# Editing a minibinder against a Prevotella toxin

A tyrosine stands out on one helix of the target, a toxin from Prevotella (the sequence may cover just one domain). Nonpolar side chains and acidic residues share the site with it. Every complex described here is a model, and every binding outcome is a prediction, not a measurement.

Target sequence: MNKDVLEHIEDTVRDIMPLDARILLFGSRARGDARPDSDWDILIILNKNKRTVQDINDYACPLMELGYSIGEEINPIVYTKTEWDNRRFTSLHEFVEREAIEICH

Starting binder, 85 residues: SLRRRYRRAREALRRALRRLRNAHRRAAASSGGPSSSDREAIASALEEVEAKLAVYQSLYEALGGGDDNPLIAYTKRLSRQVRAQ

Folding the sequences together gives this model.
């Protein structure tokens, strides 16, 4: 895992994310089978009922901006806890539960 | 299919964004600041980004998507920032 990129992501998460949000790295970067050009897949779970456009601007866009500035593809997904719980039977939910790495902040 | 066109449009937009980023990095590495050639490359890359964004957003909306797409939101923000330079 590229520690410089992960540290940049961790710093951004620490700066911008609500304390009660869950931030999860998943996909090849979490599994350890990433290629150098693999994406950074980030799941953001907000402790609220309804997602808004402001949540995308506040929490997803800064991570995409980071990726642009450091030359990485960072792909955030934003769900609320309600939306994430409603998706518990999806393949994504299973992959995240099995392999995701929580980014503490 | 509509979903296949959506995925291809997403990749086309991502490629256009990479070309814009590369143009910015080249301009930033130029001694004495960006040349006129650097500025033309950035402008041309931005036009491609905006064209690909329009297609991608149209397909996202056709699939029932709203204004909650991070790639669309970020690309619009980036386009505004670049045009303001």
């Amino acid at each position: 895992m590229n520690k410089d990129v992960l540290e940049h992501i961790e710093d951004t998460v620490r700066d911008i994310m609500p304390l009660d949000a869950r931030i999860l790295l998943f996909g090849s970067r979490a599994r350890g089978d990433a290629r150098p050009d693999s994406d950074w897949d980030i799941l953001i779970i907000l402790n609220k009922n309804k997602r808004t456009v402001q949540d995308i601007n506040d929490y997803a866009c800064p991570l995409m901006e980071l990726g642009y500035s450091i030359g990485e593809e960072i792909n955030p997904i934003v769900y609320t806890k309600t939306e994430w719980d409603n998706r518990r039977f999806t393949s994504l939910h299973e992959f995240v539960e099995r392999e995701a790495i929580e980014i503490c902040h | 299919s509509l979903r296949r066109r959506y995925r291809r449009a997403r990749e086309a937009l991502r490629r256009a964004l990479r070309r814009l980023r590369n143009a910015h990095r080249r301009a930033a590495a130029s001694s004495g600041g960006p040349s006129s050639s650097d500025r033309e490359a950035i402008a041309s890359a931005l036009e491609e980004v905006e064209a690909k964004l329009a297609v991608y957003q149209s397909l996202y909306e056709a699939l029932g998507g709203g204004d909650d797409n991070p790639l669309i939101a970020y690309t619009k923000r980036l386009s505004r920032q670049v045009r303001a330079q």

That tyrosine is the target's Y68. From helix 1, the binder's R21 and H24 hydrogen-bond to it, while R14 and R18 reach the target's N75 and E73. In a binder loop, D67 rests against the target's V53 and D68 pairs with its R51. Binder helix 3 covers the target's I56, A60, M64, Y68 and P76, and its R77 forms a salt bridge with the target's E65.

Each mutant is built on the best design so far and compared with it. Edits always refer to the binder.

## L17M and L20K

With L17M and L20K, the mutant comes out far behind in the prediction. Both helix 1 leucines only graze the target's Y68, as does the methionine. The new lysine hydrogen-bonds to Y68, while the binder's H24 stops doing so. Other contacts appear too, so the contacts alone do not explain the setback.

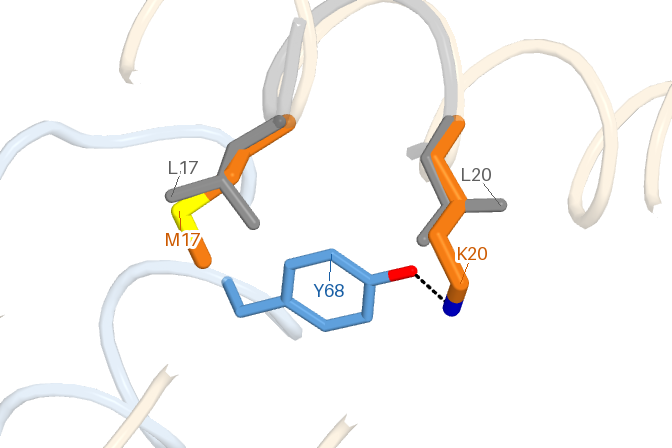
L17M and L20K beside the target's Y68, with old side chains gray, new ones orange and target residues blue. In every panel, a dashed line is a polar contact in that particular model; the text counts only contacts that most of the models share.

## D67K and R77N

D67K with R77N falls far behind, and the model cannot place the binder reliably. The edits reverse the charge of the loop residue touching the target's V53 and remove the arginine paired with its E65. Either could be responsible.

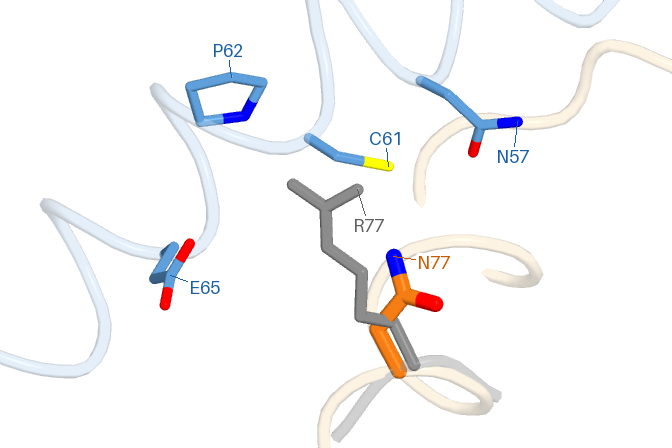
R77N near the target's N57, C61 and E65, with the mutant laid onto the earlier design's pose.

## R18N and P70M

The prediction puts R18N with P70M far behind, with no trustworthy pose. Asparagine cannot reproduce the salt bridge from binder R18 to the target's E73. Methionine, long and flexible, may also fit poorly where proline sits against the target's I56, A60 and P76.

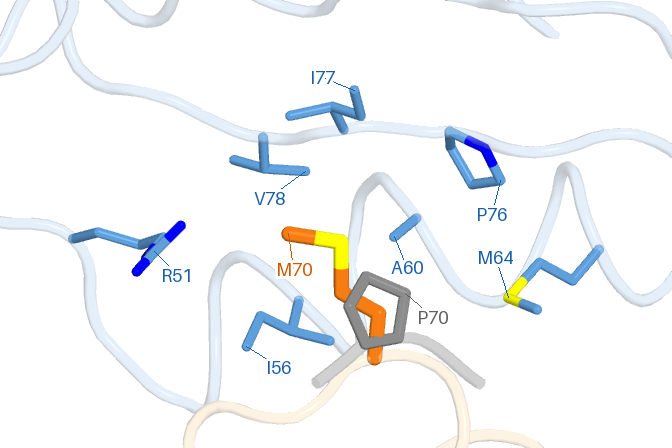
P70M among the target's I56, A60, M64 and P76.

## R18H and R21N

R18H with R21N comes out behind in the prediction. Histidine touches the target's Y68 but offers its E73 a hydrogen bond instead of a salt bridge. Asparagine still touches Y68, yet loses the backbone hydrogen bond to it and the contact with the target's G71. Arginine's reach may matter on this stretch of helix 1.

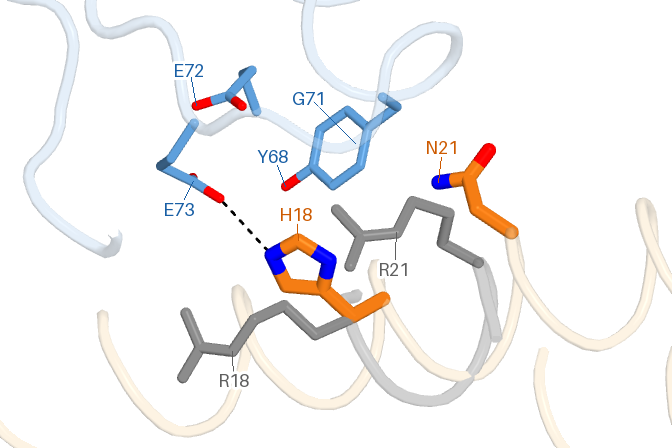
R21N and R18H facing the target's Y68, G71 and E73.

## H24I and L78W

Combining H24I and L78W leaves the mutant far behind in the prediction. The original residues meet the target's Y68 from helices 1 and 3, and neither replacement keeps a lasting hold on the target. Isoleucine's side chain cannot hydrogen-bond, and tryptophan may be too bulky. The binder's R21 also loses its hydrogen bond to Y68.

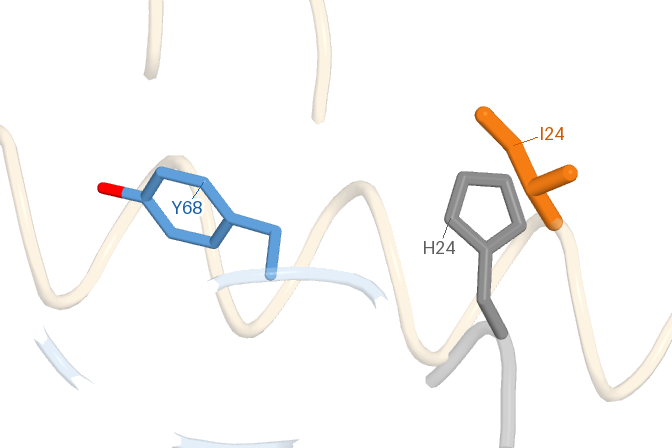
H24I next to the target's Y68.

## L20V and R77K

L20V and R77K together are predicted to come out behind. Valine skims the target's Y68 as leucine does, and lysine keeps the salt bridge with the target's E65. These nearly unchanged contacts leave the decline unexplained.

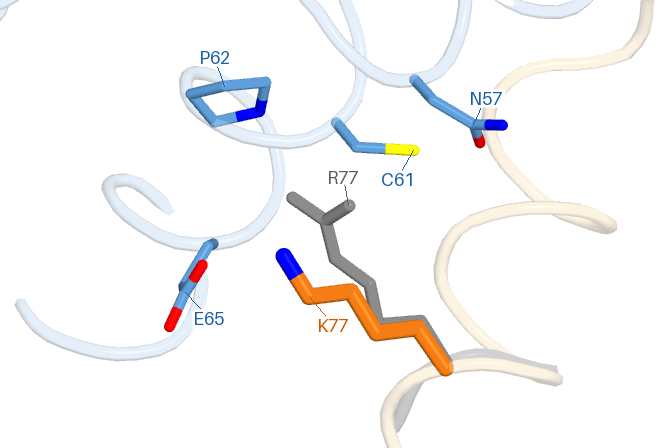
R77K near the target's C61 and E65.

## D67Y and A73D

The D67Y and A73D mutant lands far behind in the prediction, without a dependable pose. Tyrosine adds bulk to the loop beside the target's V53. Aspartate puts a charge where a helix 3 alanine brushes the target's I56, N57 and C61, and burying it there could be costly.

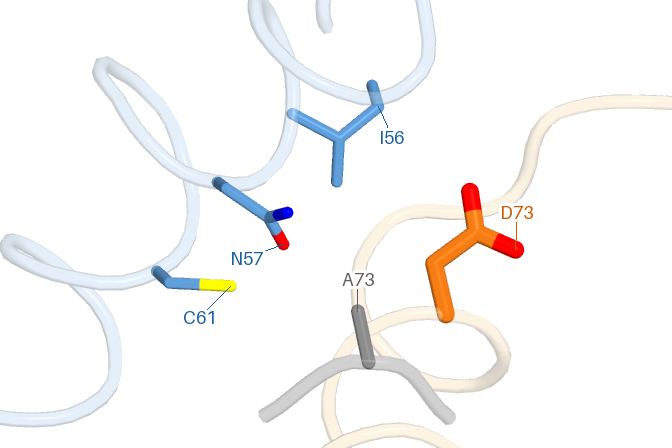
A73D beside the target's I56, N57 and C61.

## R14K and P70I

R14K with P70I comes out ahead in the prediction and becomes the best design so far. Lysine trades arginine's hydrogen bond to the target's N75 for a salt bridge with its E73. Isoleucine covers the same nonpolar patch as proline, the target's I56, A60 and P76. Some contacts fade elsewhere, and neither edit can be credited alone.

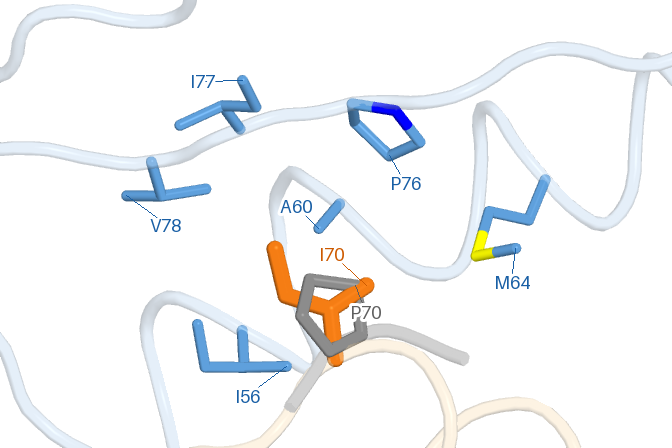
P70I against the target's I56, A60 and P76.

## H24F and R77E

In the prediction, H24F with R77E drops far behind, and the binder adopts a different pose. Phenylalanine loses histidine's hydrogen bond to the target's Y68. Glutamate leaves arginine's partners, the target's C61 and E65, for its Y79, R87, T90 and L92. Repulsion from E65 may contribute to the move.

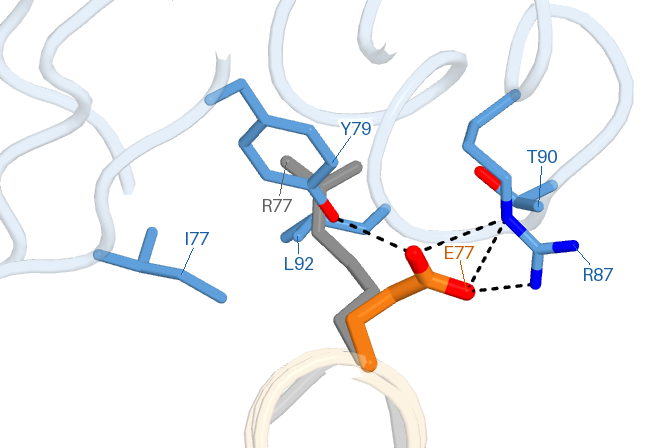
R77E near the target's Y79, R87, T90 and L92, with the old binder laid onto the new pose.

## Y74F and Q81R

Y74F with Q81R moves ahead in the prediction, and both helix 3 edits are carried forward. Phenylalanine, lacking tyrosine's hydroxyl, keeps contact with the target's M64 and E65 and also meets its Y68. Arginine forms a salt bridge with E65, which glutamine hardly reaches. Closer packing, the charge pair or both could be helping.

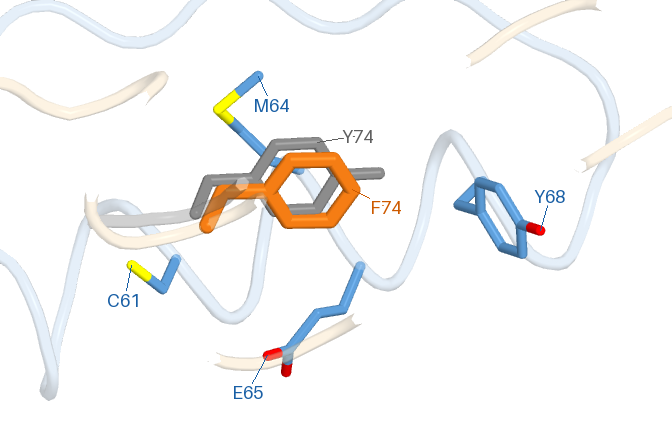
Y74F against the target's M64, E65 and Y68.

## K14E and R25Y

K14E and R25Y put the mutant behind in the prediction. Glutamate cannot keep lysine's salt bridge with the target's E73, and tyrosine loses arginine's faint contact with the target's S69, I70 and G71. The charge reversal is the likelier cause, though it is not tested alone.

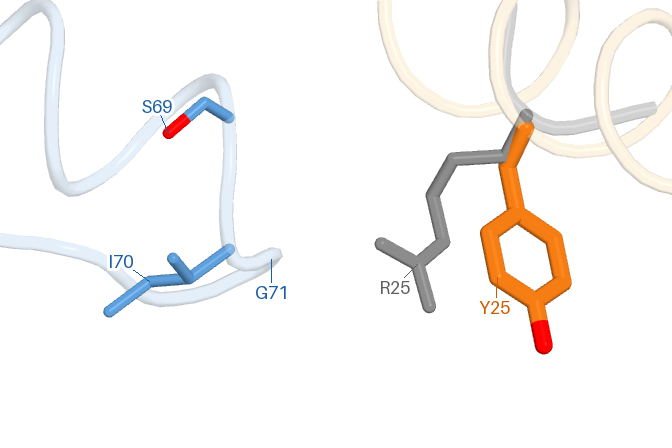
R25Y near the target's S69, I70 and G71.

## A73H and F74I

The mutant carrying A73H and F74I trails far behind in the prediction, its placement uncertain. Histidine may crowd the target's I56, N57 and C61, where alanine takes little room. Isoleucine lacks the flat ring that spans the target's M64, E65 and Y68.

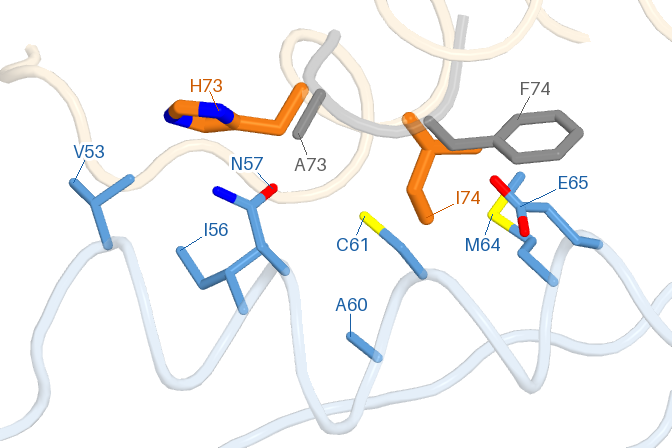
F74I and A73H near the target's I56, N57, C61, M64 and E65.

## K14R and R81E

K14R with R81E comes out about level in the prediction and is not kept. Arginine preserves lysine's salt bridge with the target's E73, while glutamate gives up the one with its E65. Unless the edits offset each other, that bridge from binder position 81 adds little.

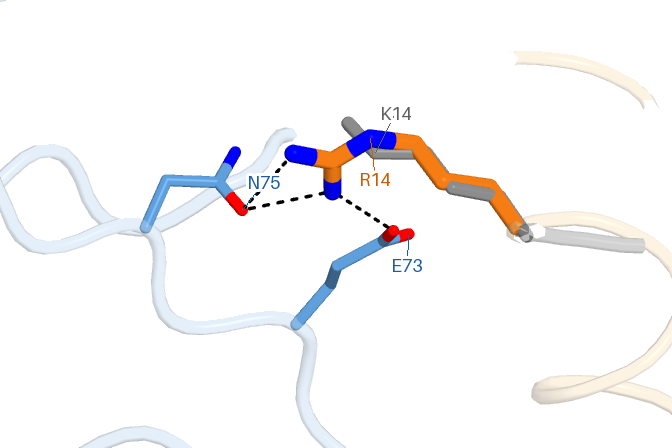
K14R beside the target's E73 and N75.

## R25Q and F74W

The prediction is essentially unchanged by R25Q and F74W, so neither is adopted. Glutamine loses arginine's marginal contacts. Tryptophan keeps phenylalanine's partners, reaches the target's C61 and hydrogen-bonds to its E65, while the binder's R77 loses its bridge to E65. A larger ring seems to fit, without evident benefit.

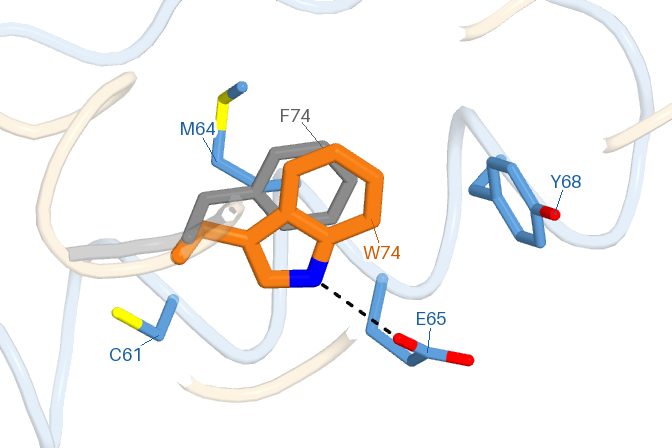
F74W against the target's C61, M64, E65 and Y68.

## H24Q and I70P

With H24Q and I70P, the mutant pulls ahead in the prediction and becomes the best design so far. Glutamine preserves the hydrogen bond to the target's Y68. The restored proline covers the target's I56, A60 and P76 but misses M64, which isoleucine by now touches.

Elsewhere, the binder's K14 shifts from the target's E73 to its D39 and N75. Binder R21 gains a hydrogen bond to the backbone of Y68, and binder R77 lets go of E65. The gain may reflect this wider rearrangement.

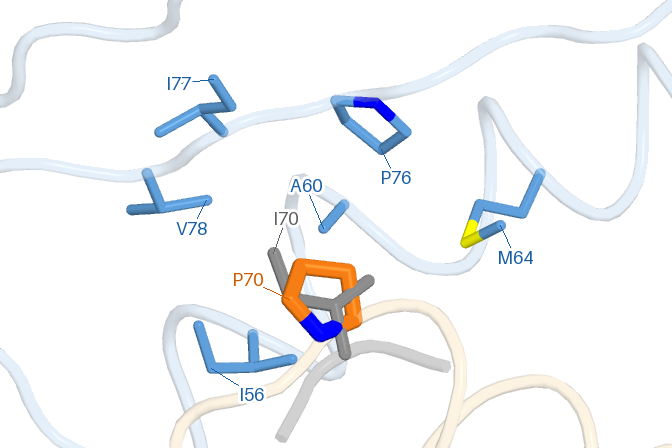
I70P among the target's I56, A60, M64 and P76.

## D68E and A73V

D68E with A73V finishes roughly even in the prediction and is set aside. The longer loop acid touches the target's R51 and I56 but loses aspartate's salt bridge with R51. Valine settles against the target's I56 and C61, which alanine only brushes. New packing may balance the lost charge pair.

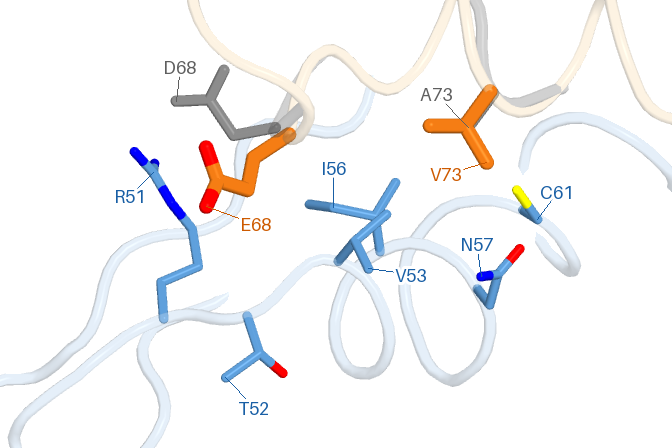
D68E and A73V near the target's R51, I56 and C61.

## D68T and R81E

D68T and R81E yield a predicted near tie, leaving the best design so far in place. Threonine swaps the salt bridge with the target's R51 for a hydrogen bond and also touches its T52, V53 and I56. Glutamate brings a like charge close to the target's E65, but the binder's R77 resumes its bridge there, perhaps compensating.

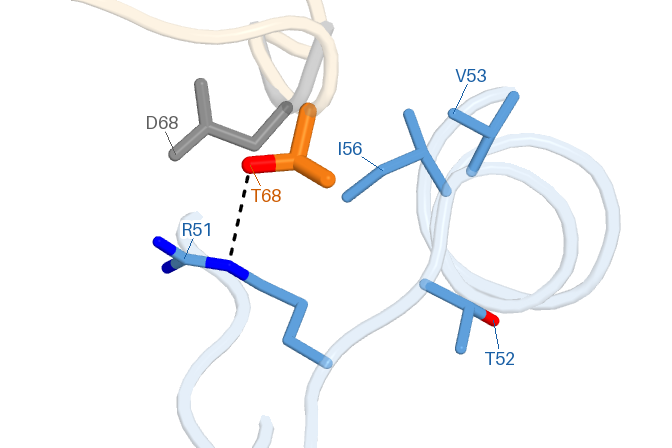
D68T beside the target's R51, T52, V53 and I56.

## D67N and F74D

D67N with F74D ends up far behind in the prediction, and no convincing pose emerges. Asparagine removes the loop charge beside the target's V53. Aspartate replaces the ring lying against the target's M64 and Y68 and sets an acid near its E65, plausibly the more disruptive change.

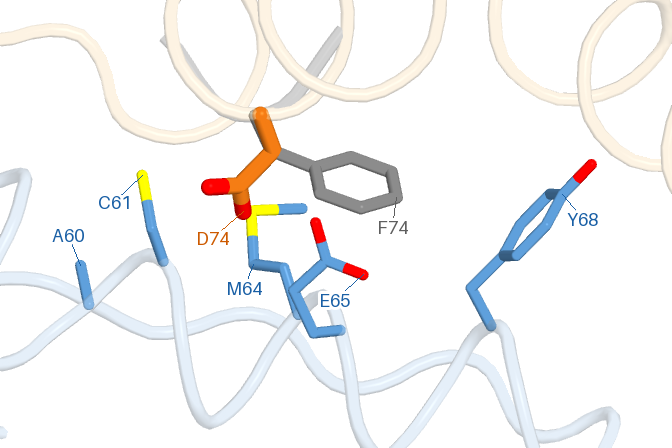
F74D near the target's M64, E65 and Y68, with the mutant laid onto the earlier design's pose.

## The overall best design

The best design carries R14K, H24Q, Y74F and Q81R, with proline back at position 70. It comes out far ahead of the start in the prediction, and its interface is modeled with confidence.

Final sequence: SLRRRYRRAREALKRALRRLRNAQRRAAASSGGPSSSDREAIASALEEVEAKLAVYQSLYEALGGGDDNPLIAFTKRLSRRVRAQ

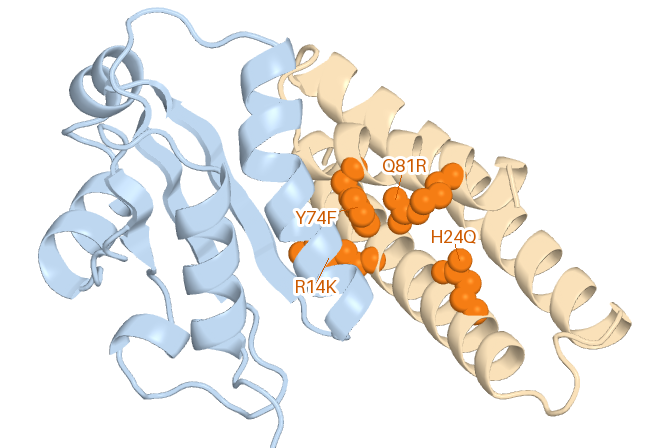
The final complex, with the target pale blue, the binder pale orange and side chains that differ from the start as orange spheres.

## What this target wants from a binder

Because the edits come in pairs, these preferences are inferences. Along binder helix 1, the predictions favor a positive residue at 14 and arginine at 18, facing the target's D39, E73 and N75. Around the target's Y68, they favor binder R21, L78 and a hydrogen-bonding side chain at 24, such as glutamine or histidine. Mutants with a nonpolar residue at 24, or a replacement for L20, fall behind.

On binder helix 3, the predictions favor proline or isoleucine at 70 for the target's I56, A60 and P76, alanine or valine at 73, and an aromatic ring at 74 against the target's M64 and Y68. Arginine is the best-supported choice at 77, near the target's C61 and E65, although its salt bridge comes and goes. Binder positions 68 and 81 appear more forgiving.

The predictions argue against acids at binder positions 14, 73, 74 and 77. They also favor leaving the loop's D67 alone, since every mutant that replaces it loses a reliable pose.